# Fitting a helical minibinder to a bacterial START domain protein

A phenylalanine projects from a helix of the target, a bacterial coenzyme Q-binding protein COQ10 START domain-containing protein. Just before it in the chain lies a hydrophobic, proline-rich loop, and a separate alanine-glycine loop forms another side of the binding site.

Target sequence: MAVKESREVVIEASPKEILDVVADVEAMPEWSDIHQSAEVLERHEDGRPRRARMKVKTAGVTDEIVLAYTWRDDGVTWTQESGKASRNQEGGYTLTSEGDKTRTKFDLSLDPLVPLPGFVIKRAMKGVMELNTDGLRKRVLKVKKG

Starting binder, 73 residues: MTKEERIDKIYKLYEKFAEKIEEYYDKLASEGNAKEAEKAKLRTFIKLKTYLEDAVDTMPDEELLKIYKENFG

Folding the sequences together gives this model.
Amino acid sequence: MAVKESREVVIEASPKEILDVVADVEAMPEWSDIHQSAEVLERHEDGRPRRARMKVKTAGVTDEIVLAYTWRDDGVTWTQESGKASRNQEGGYTLTSEGDKTRTKFDLSLDPLVPLPGFVIKRAMKGVMELNTDGLRKRVLKVKKG
Amino acid sequence: MTKEERIDKIYKLYEKFAEKIEEYYDKLASEGNAKEAEKAKLRTFIKLKTYLEDAVDTMPDEELLKIYKENFG
């Protein structure tokens, strides 16, 4: 059963400042309780991650995934190349500059491979979406402050 | 208890049980029975899913609190 969610946040930073934080994938364990580890496997010619391996834990279940990234000036998308407890993940950020702020939309979809009750999925996804929006905003502002 | 409070407690129980299931079967898989351990893990998750789906709507509050206390003190 596919899970699909979307959430927006307004971040007091430029699209580039936001994308720089997102691109620092190996720092994700510093601000994401879900990410236990993250490693860049390959980079695009511009130095942004092309492929990354992540160990994640959500709803008591550990997954090890490899994601492939495509970057733009106004966002990033990724697709899943492998996973132990999920498949078909697609996600990303769409960034719309609004003066000195950026409207930041996070989209995520995936198929869990572990049988989960609907209420568990709902509760777990709420946390994931909040982390990747409100949590991202907190991290961006911390990094921007220096 | 409110419905939200019931769901919160059952979610926490699910997380704890899922961690125990994963720990147990990952250990079995490391002992050389990986394919069979993975199958048994998924069957156990199916049983847990069914049990907790039933518990959300039908388990009396007193029983839920007893199970919760047994697992979280």

All structures here were predicted by computer, and all outcomes were calculated from their interfaces rather than measured. Each variant was made from the best design so far, called the incumbent, and compared with it. Mutated positions always belong to the binder.

## The contacts with the target's two loops

The first variant changed F to V at position 45, in the binder's second helix, where the ring lay against target V61, V114 and P115. It came out far behind in the prediction. The binder could no longer be placed reliably, which suggested that valine was too short to bridge the two loops as the ring had.

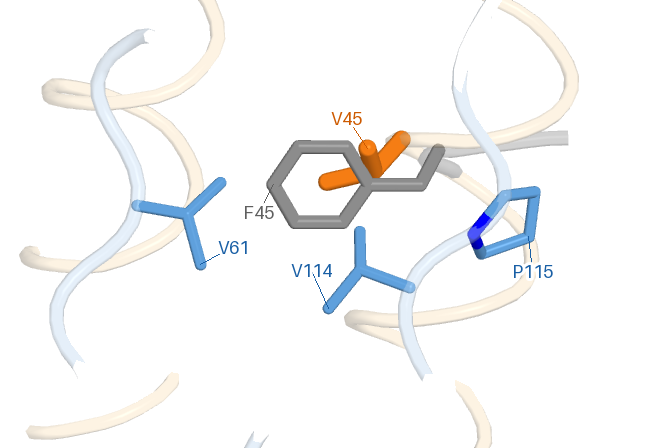
F to V at position 45, overlaid on the incumbent's pose, with the old side chain gray, the new one orange and target V61, V114 and P115 blue. Throughout, dashed lines are the polar contacts of just the one model drawn; the text counts only contacts that most of the models share.

In the first helix, A to W at position 18 replaced a methyl group that rested on target G60. This variant was expected to be a much weaker binder. No dependable arrangement emerged. Glycine lets a helix approach closely, and there was probably no room for an indole ring.

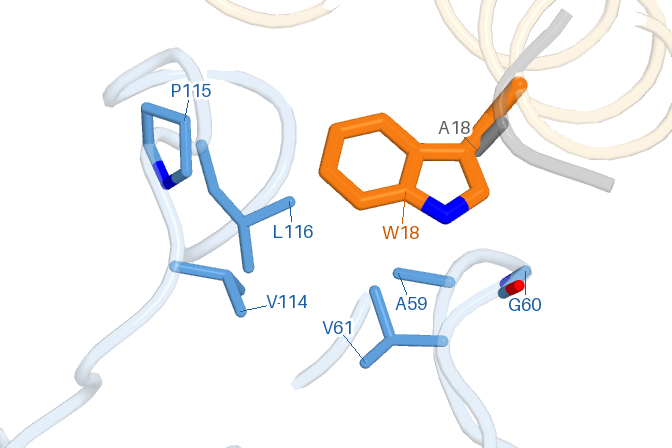
A to W at position 18, with target A59 to V61 and V114 to L116.

L to D at position 42 put a charge on the second helix, where leucine had only grazed target L113, V114 and P115. Predicted affinity was essentially unchanged, and the incumbent stayed. Aspartate still brushed target L113 and P115, so the position seemed too peripheral for its hydrophobicity to matter much.

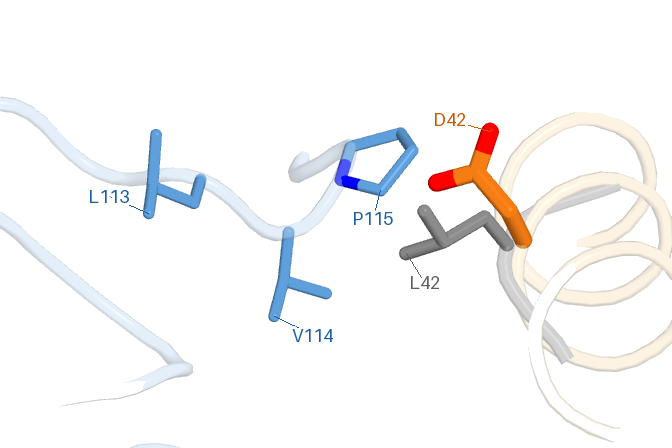
L to D at position 42, beside target L113, V114 and P115.

The next variant combined F to R at position 45 with L to I at position 52. The phenylalanine had spanned target V61, V114 and P115, while the leucine had met target F119. The pair underperformed in silico, and its placement was uncertain. A charge on a hydrophobic patch was a plausible cause, although the isoleucine could also have contributed.

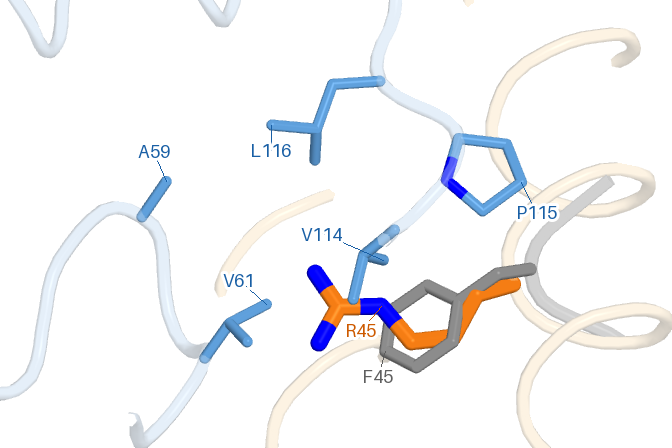
F to R at position 45, overlaid on the incumbent's pose, with target A59, V61 and V114 to L116.

E to D at position 19 was paired with K to P at position 49. The glutamate had touched target G60 and formed a salt bridge with K57, and the lysine had run along target P115, L116 and P117. Together the mutations were expected to reduce affinity. The model gave no trustworthy complex. Aspartate has less reach than glutamate and proline disrupts helical hydrogen bonding, so either might have been responsible.

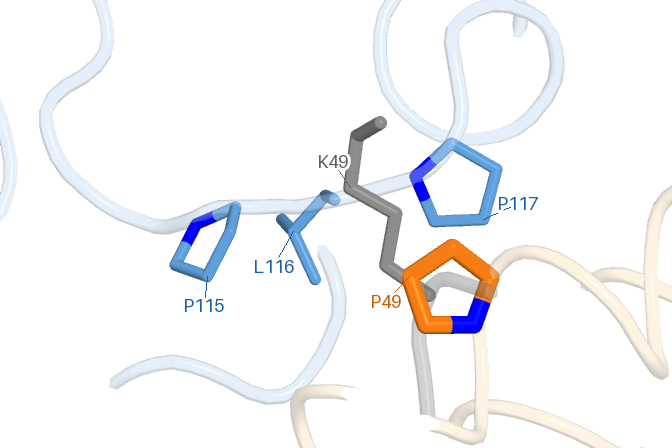
K to P at position 49, beside target P115, L116 and P117.

A to G at position 18 removed the methyl group facing target G60. The variant came out behind in the prediction. The binder sat differently, with no lasting contact from the new glycine. Since tryptophan had also lost, alanine appeared to offer a useful compromise: small enough to fit, yet better than glycine at packing and at stabilizing a helix.

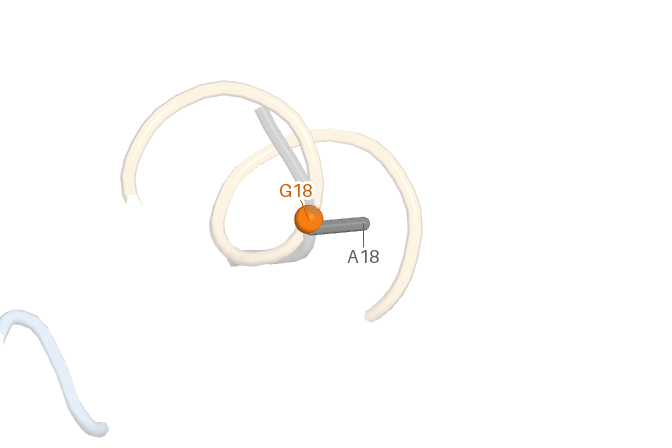
A to G at position 18, with the incumbent overlaid on the variant's pose and no target residue near enough to draw.

F to L at position 45 set an aliphatic side chain where the ring had met target V61, V114 and P115. The result was expected to be a weaker binder, and no clear binding mode was found. As with valine, hydrophobicity alone seemed insufficient, pointing to a need for the ring's breadth and flatness.

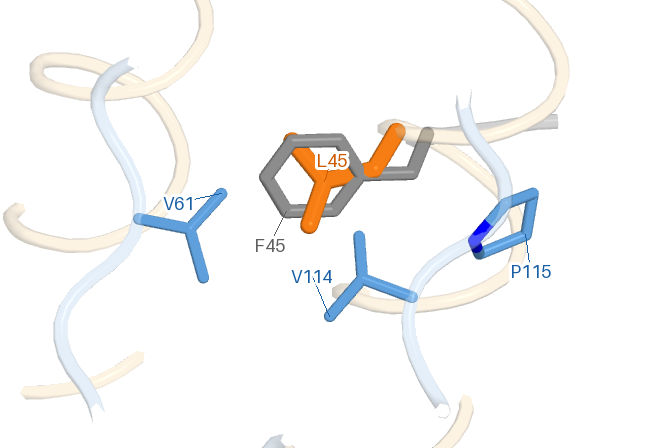
F to L at position 45, overlaid on the incumbent's pose, with target V61, V114 and P115.

E to S at position 15 shortened a first-helix residue that leaned on target A59. It underperformed badly in silico, leaving the binder without a well-defined position. Lost packing and serine's low helix propensity may both have mattered.

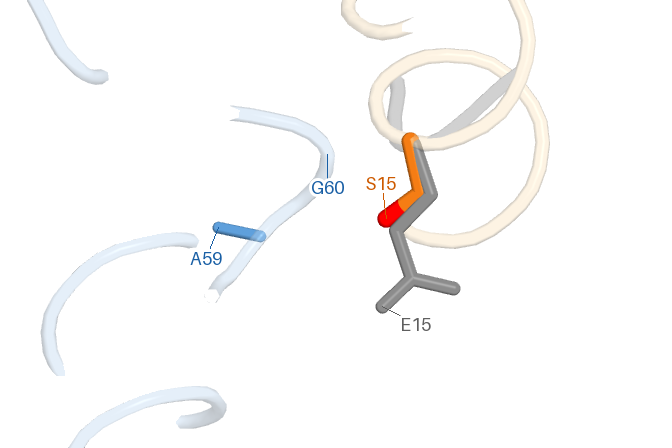
E to S at position 15, overlaid on the incumbent's pose, with target A59 and G60.

E to R at position 15 offered target A59 a long side chain of the opposite charge. This mutation was expected to reduce affinity. The binder shifted, and arginine found no consistent partner. Length and helix propensity were apparently not enough, although the contact with an uncharged alanine did not explain the preference for glutamate.

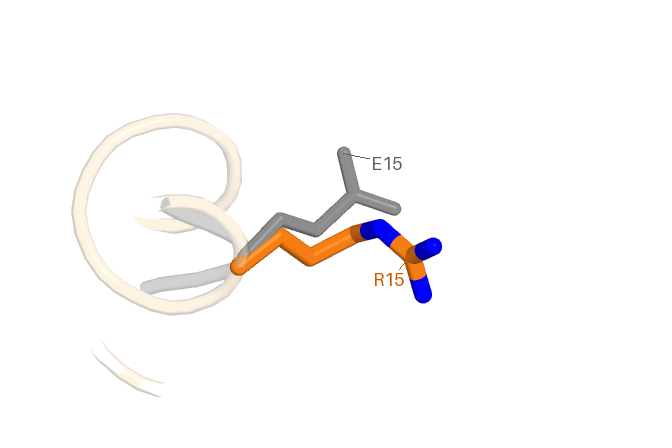
E to R at position 15, with the incumbent overlaid on the variant's pose and no target residue near enough to draw.

## The target helix and its neighbouring loops

Y to D at position 11 replaced a first-helix ring that lay on target V120 and R123. The prediction put this variant behind and could not settle on a complex. Aspartate might in principle have paired with the arginine, but the site seemed to prefer a broad surface covering both it and the valine.

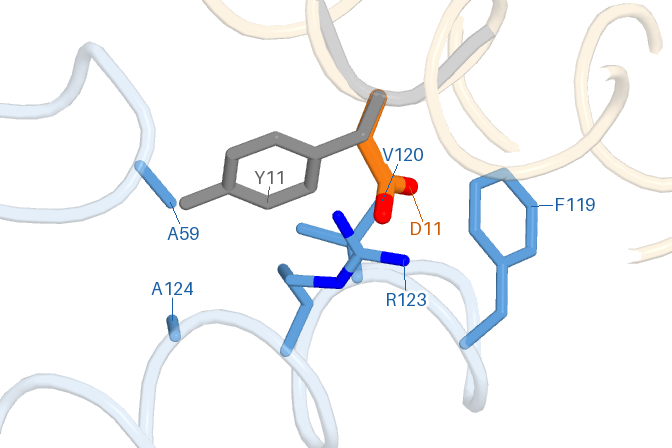
Y to D at position 11, overlaid on the incumbent's pose, with target A59, F119, V120, R123 and A124.

K to M at position 49 removed the charge from the side chain lying along target P115, L116 and P117. The variant underperformed in silico and had no reliable docking geometry. Methionine would ordinarily suit such a nonpolar stretch, so the contacts left this result unexplained.

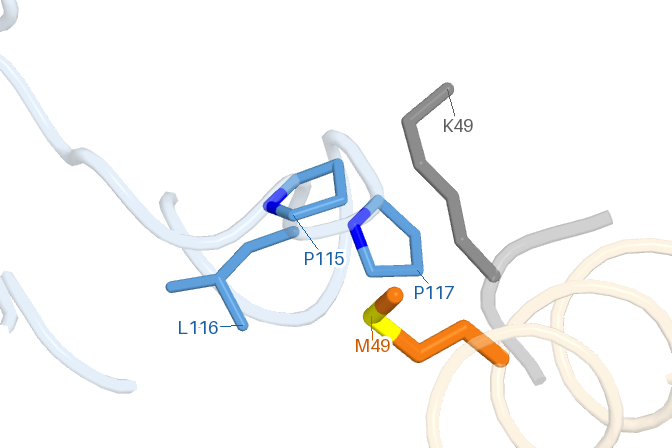
K to M at position 49, beside target P115, L116 and P117.

Another variant joined I to E at position 7 with L to S at position 42. The isoleucine had skimmed target F119 and R123, and the leucine target L113 to P115. It was expected to be a weaker binder. It adopted another orientation, in which neither new residue held a contact. Because position 42 had tolerated aspartate, suspicion fell on position 7, but neither mutation was tested alone.

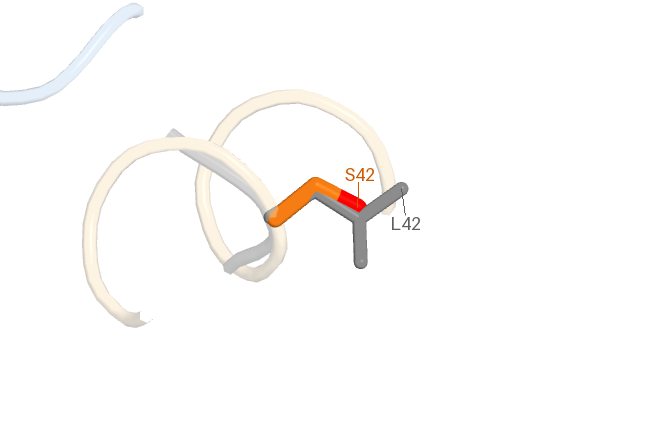
L to S at position 42, with the incumbent overlaid on the variant's pose and no target residue near enough to draw.

D to E at position 8 lengthened the salt-bridge partner of target R123, while E to Q at position 15 neutralized the residue on target A59. This combination came out behind in the prediction, with its placement in doubt. The loss agreed with the other mutations at position 15, though altered salt-bridge geometry could equally have played a part.

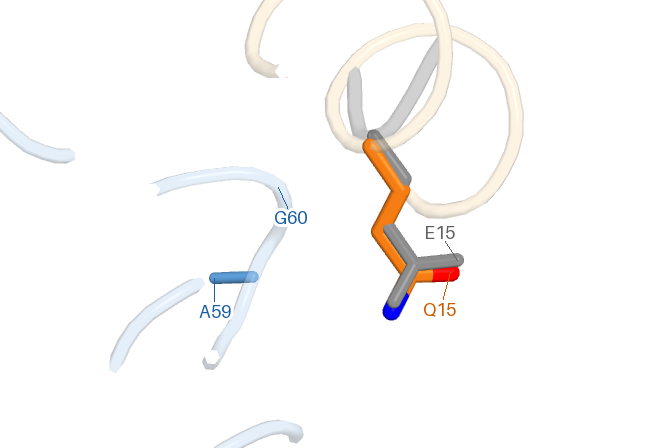
E to Q at position 15, overlaid on the incumbent's pose, with target A59 and G60.

## The centre of the site and the strand at its edge

Y to I at position 14 exchanged a first-helix ring nestled among target A59, L116 and V120 for a branched side chain. The mutation was expected to reduce affinity. No convincing complex formed in the model, probably because isoleucine could not span the space between both loops and the target helix.

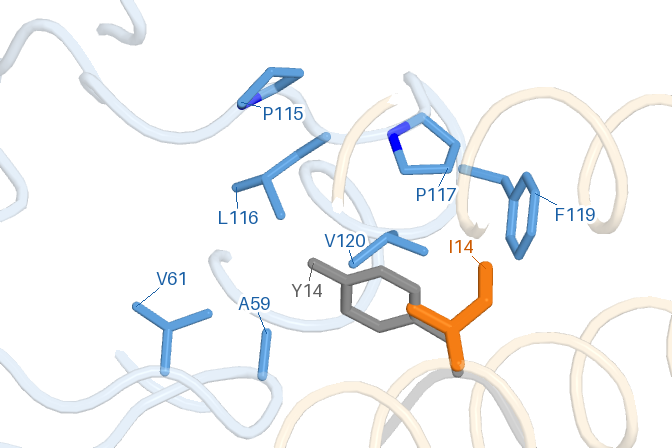
Y to I at position 14, overlaid on the incumbent's pose, with target residues including A59, L116 and V120.

E to Q at position 22 altered a first-helix residue that touched target V61 and T62 and hydrogen-bonded to the threonine's backbone and side chain. The variant outperformed the starting design in silico and became the incumbent. Glutamine made the same contacts, so they did not account for the gain. An amide can both donate and accept hydrogen bonds and is easier to withdraw from water than a carboxylate, which may have suited this strand.

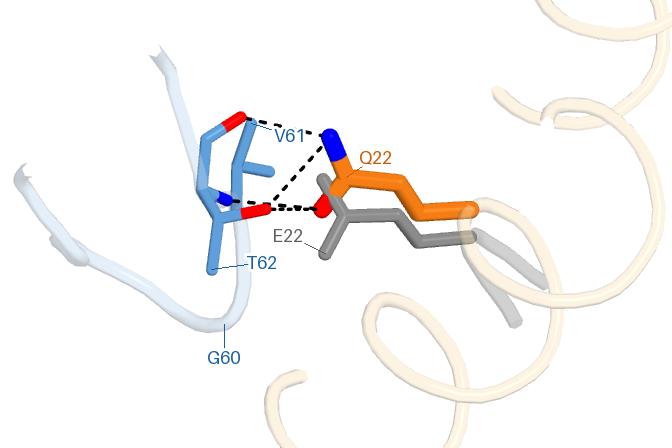
E to Q at position 22, beside target G60, V61 and T62.

With binder Q22 in place, Y to W at position 14 was combined with L to A at position 42. In the incumbent, the tyrosine sat against target A59, L116 and V120 and hydrogen-bonded to the A59 backbone, while the leucine grazed target L113 and P115. This variant came out far ahead in the prediction, and both mutations were carried forward.

Tryptophan kept the tyrosine's contacts, including the hydrogen bond, and also reached target P117. The alanine only brushed target P115, and binder E19 gained a backbone-to-backbone hydrogen bond with target G60. A larger ring filling the centre was the likeliest explanation, consistent with the loss on isoleucine, but no variant separated its effect from the alanine's.

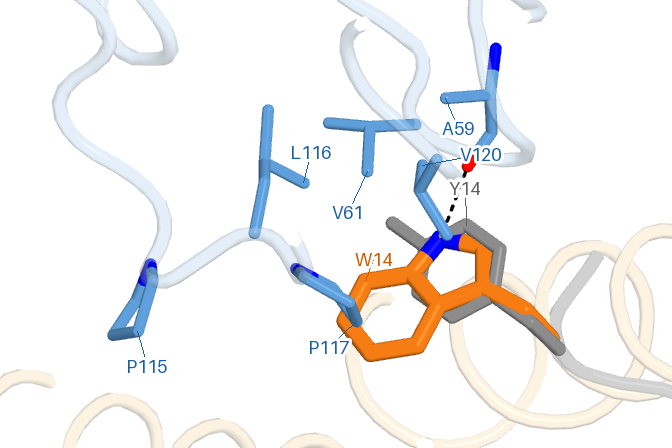
Y to W at position 14, among target A59, V61, P115, L116, P117 and V120.

## Around the target's phenylalanine and across the site

I to A at position 10 trimmed a first-helix side chain that pressed on target F119. The mutation was expected to enhance affinity and was kept in the incumbent. Alanine still touched the ring, and binder L52 recovered a contact with it that had been present in the starting design. The smaller residue may have let the phenylalanine settle more snugly between the binder's helices.

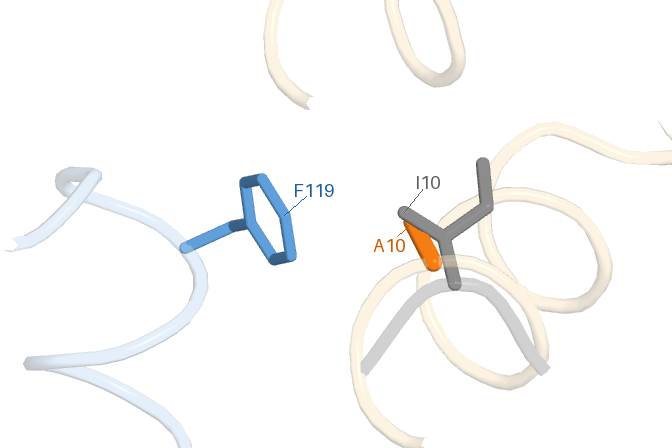
I to A at position 10, beside target F119.

D to N at position 8 was then combined with F to L at position 45. The aspartate had formed the salt bridge with target R123, and the ring had covered target V61, V114 and P115. The variant was expected to be a much weaker binder than the incumbent. It took up a different position, with neither new residue steadily engaged. Leucine had already lost on its own in the starting design, and removing the aspartate's charge may have added to the damage.

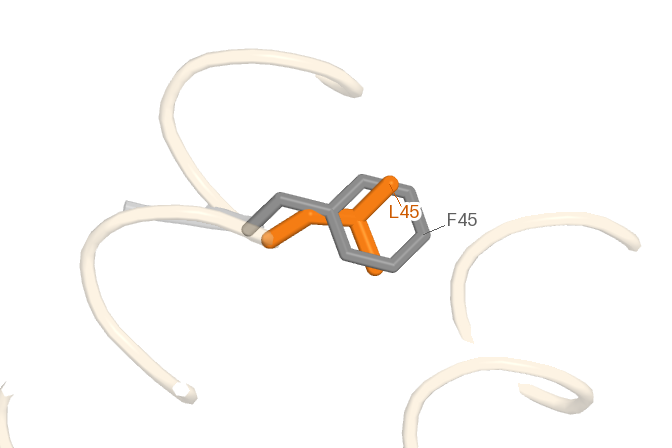
F to L at position 45, with the incumbent overlaid on the variant's pose and no target residue near enough to draw.

## The interface as a whole

The best design carried I to A at position 10, Y to W at position 14, E to Q at position 22 and L to A at position 42. It far outperformed the starting design in silico, and its interface was predicted with confidence.

Final sequence: MTKEERIDKAYKLWEKFAEKIQEYYDKLASEGNAKEAEKAKARTFIKLKTYLEDAVDTMPDEELLKIYKENFG

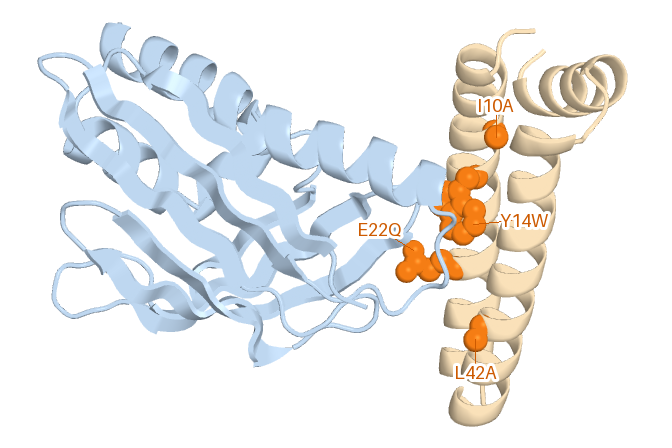
The whole final complex, with the target pale blue, the binder pale orange and side chains that differ from the start as orange spheres.

The predictions favored a binder with an aromatic core to its interface. Binder W14 reached both target loops and V120 while hydrogen-bonding to the A59 backbone, binder F45 bridged target V61 and the proline-rich loop, and binder Y11 covered target V120 and R123. Target F119 was best accommodated by a small residue at position 10, surrounded by binder I7, L52 and V56.

Around this core, the favored design placed a neutral amide at position 22 against target T62, and acids at positions 8 and 19 opposite target R123 and K57, although those acids were only mutated alongside other residues. Glutamate was preferred at position 15, alanine at 18 and lysine at 49, whereas position 42 could be small or charged. The predictions argued against replacing the interface rings with smaller or charged side chains, putting either great bulk or glycine at position 18, and assuming that a conservative-looking mutation would be harmless.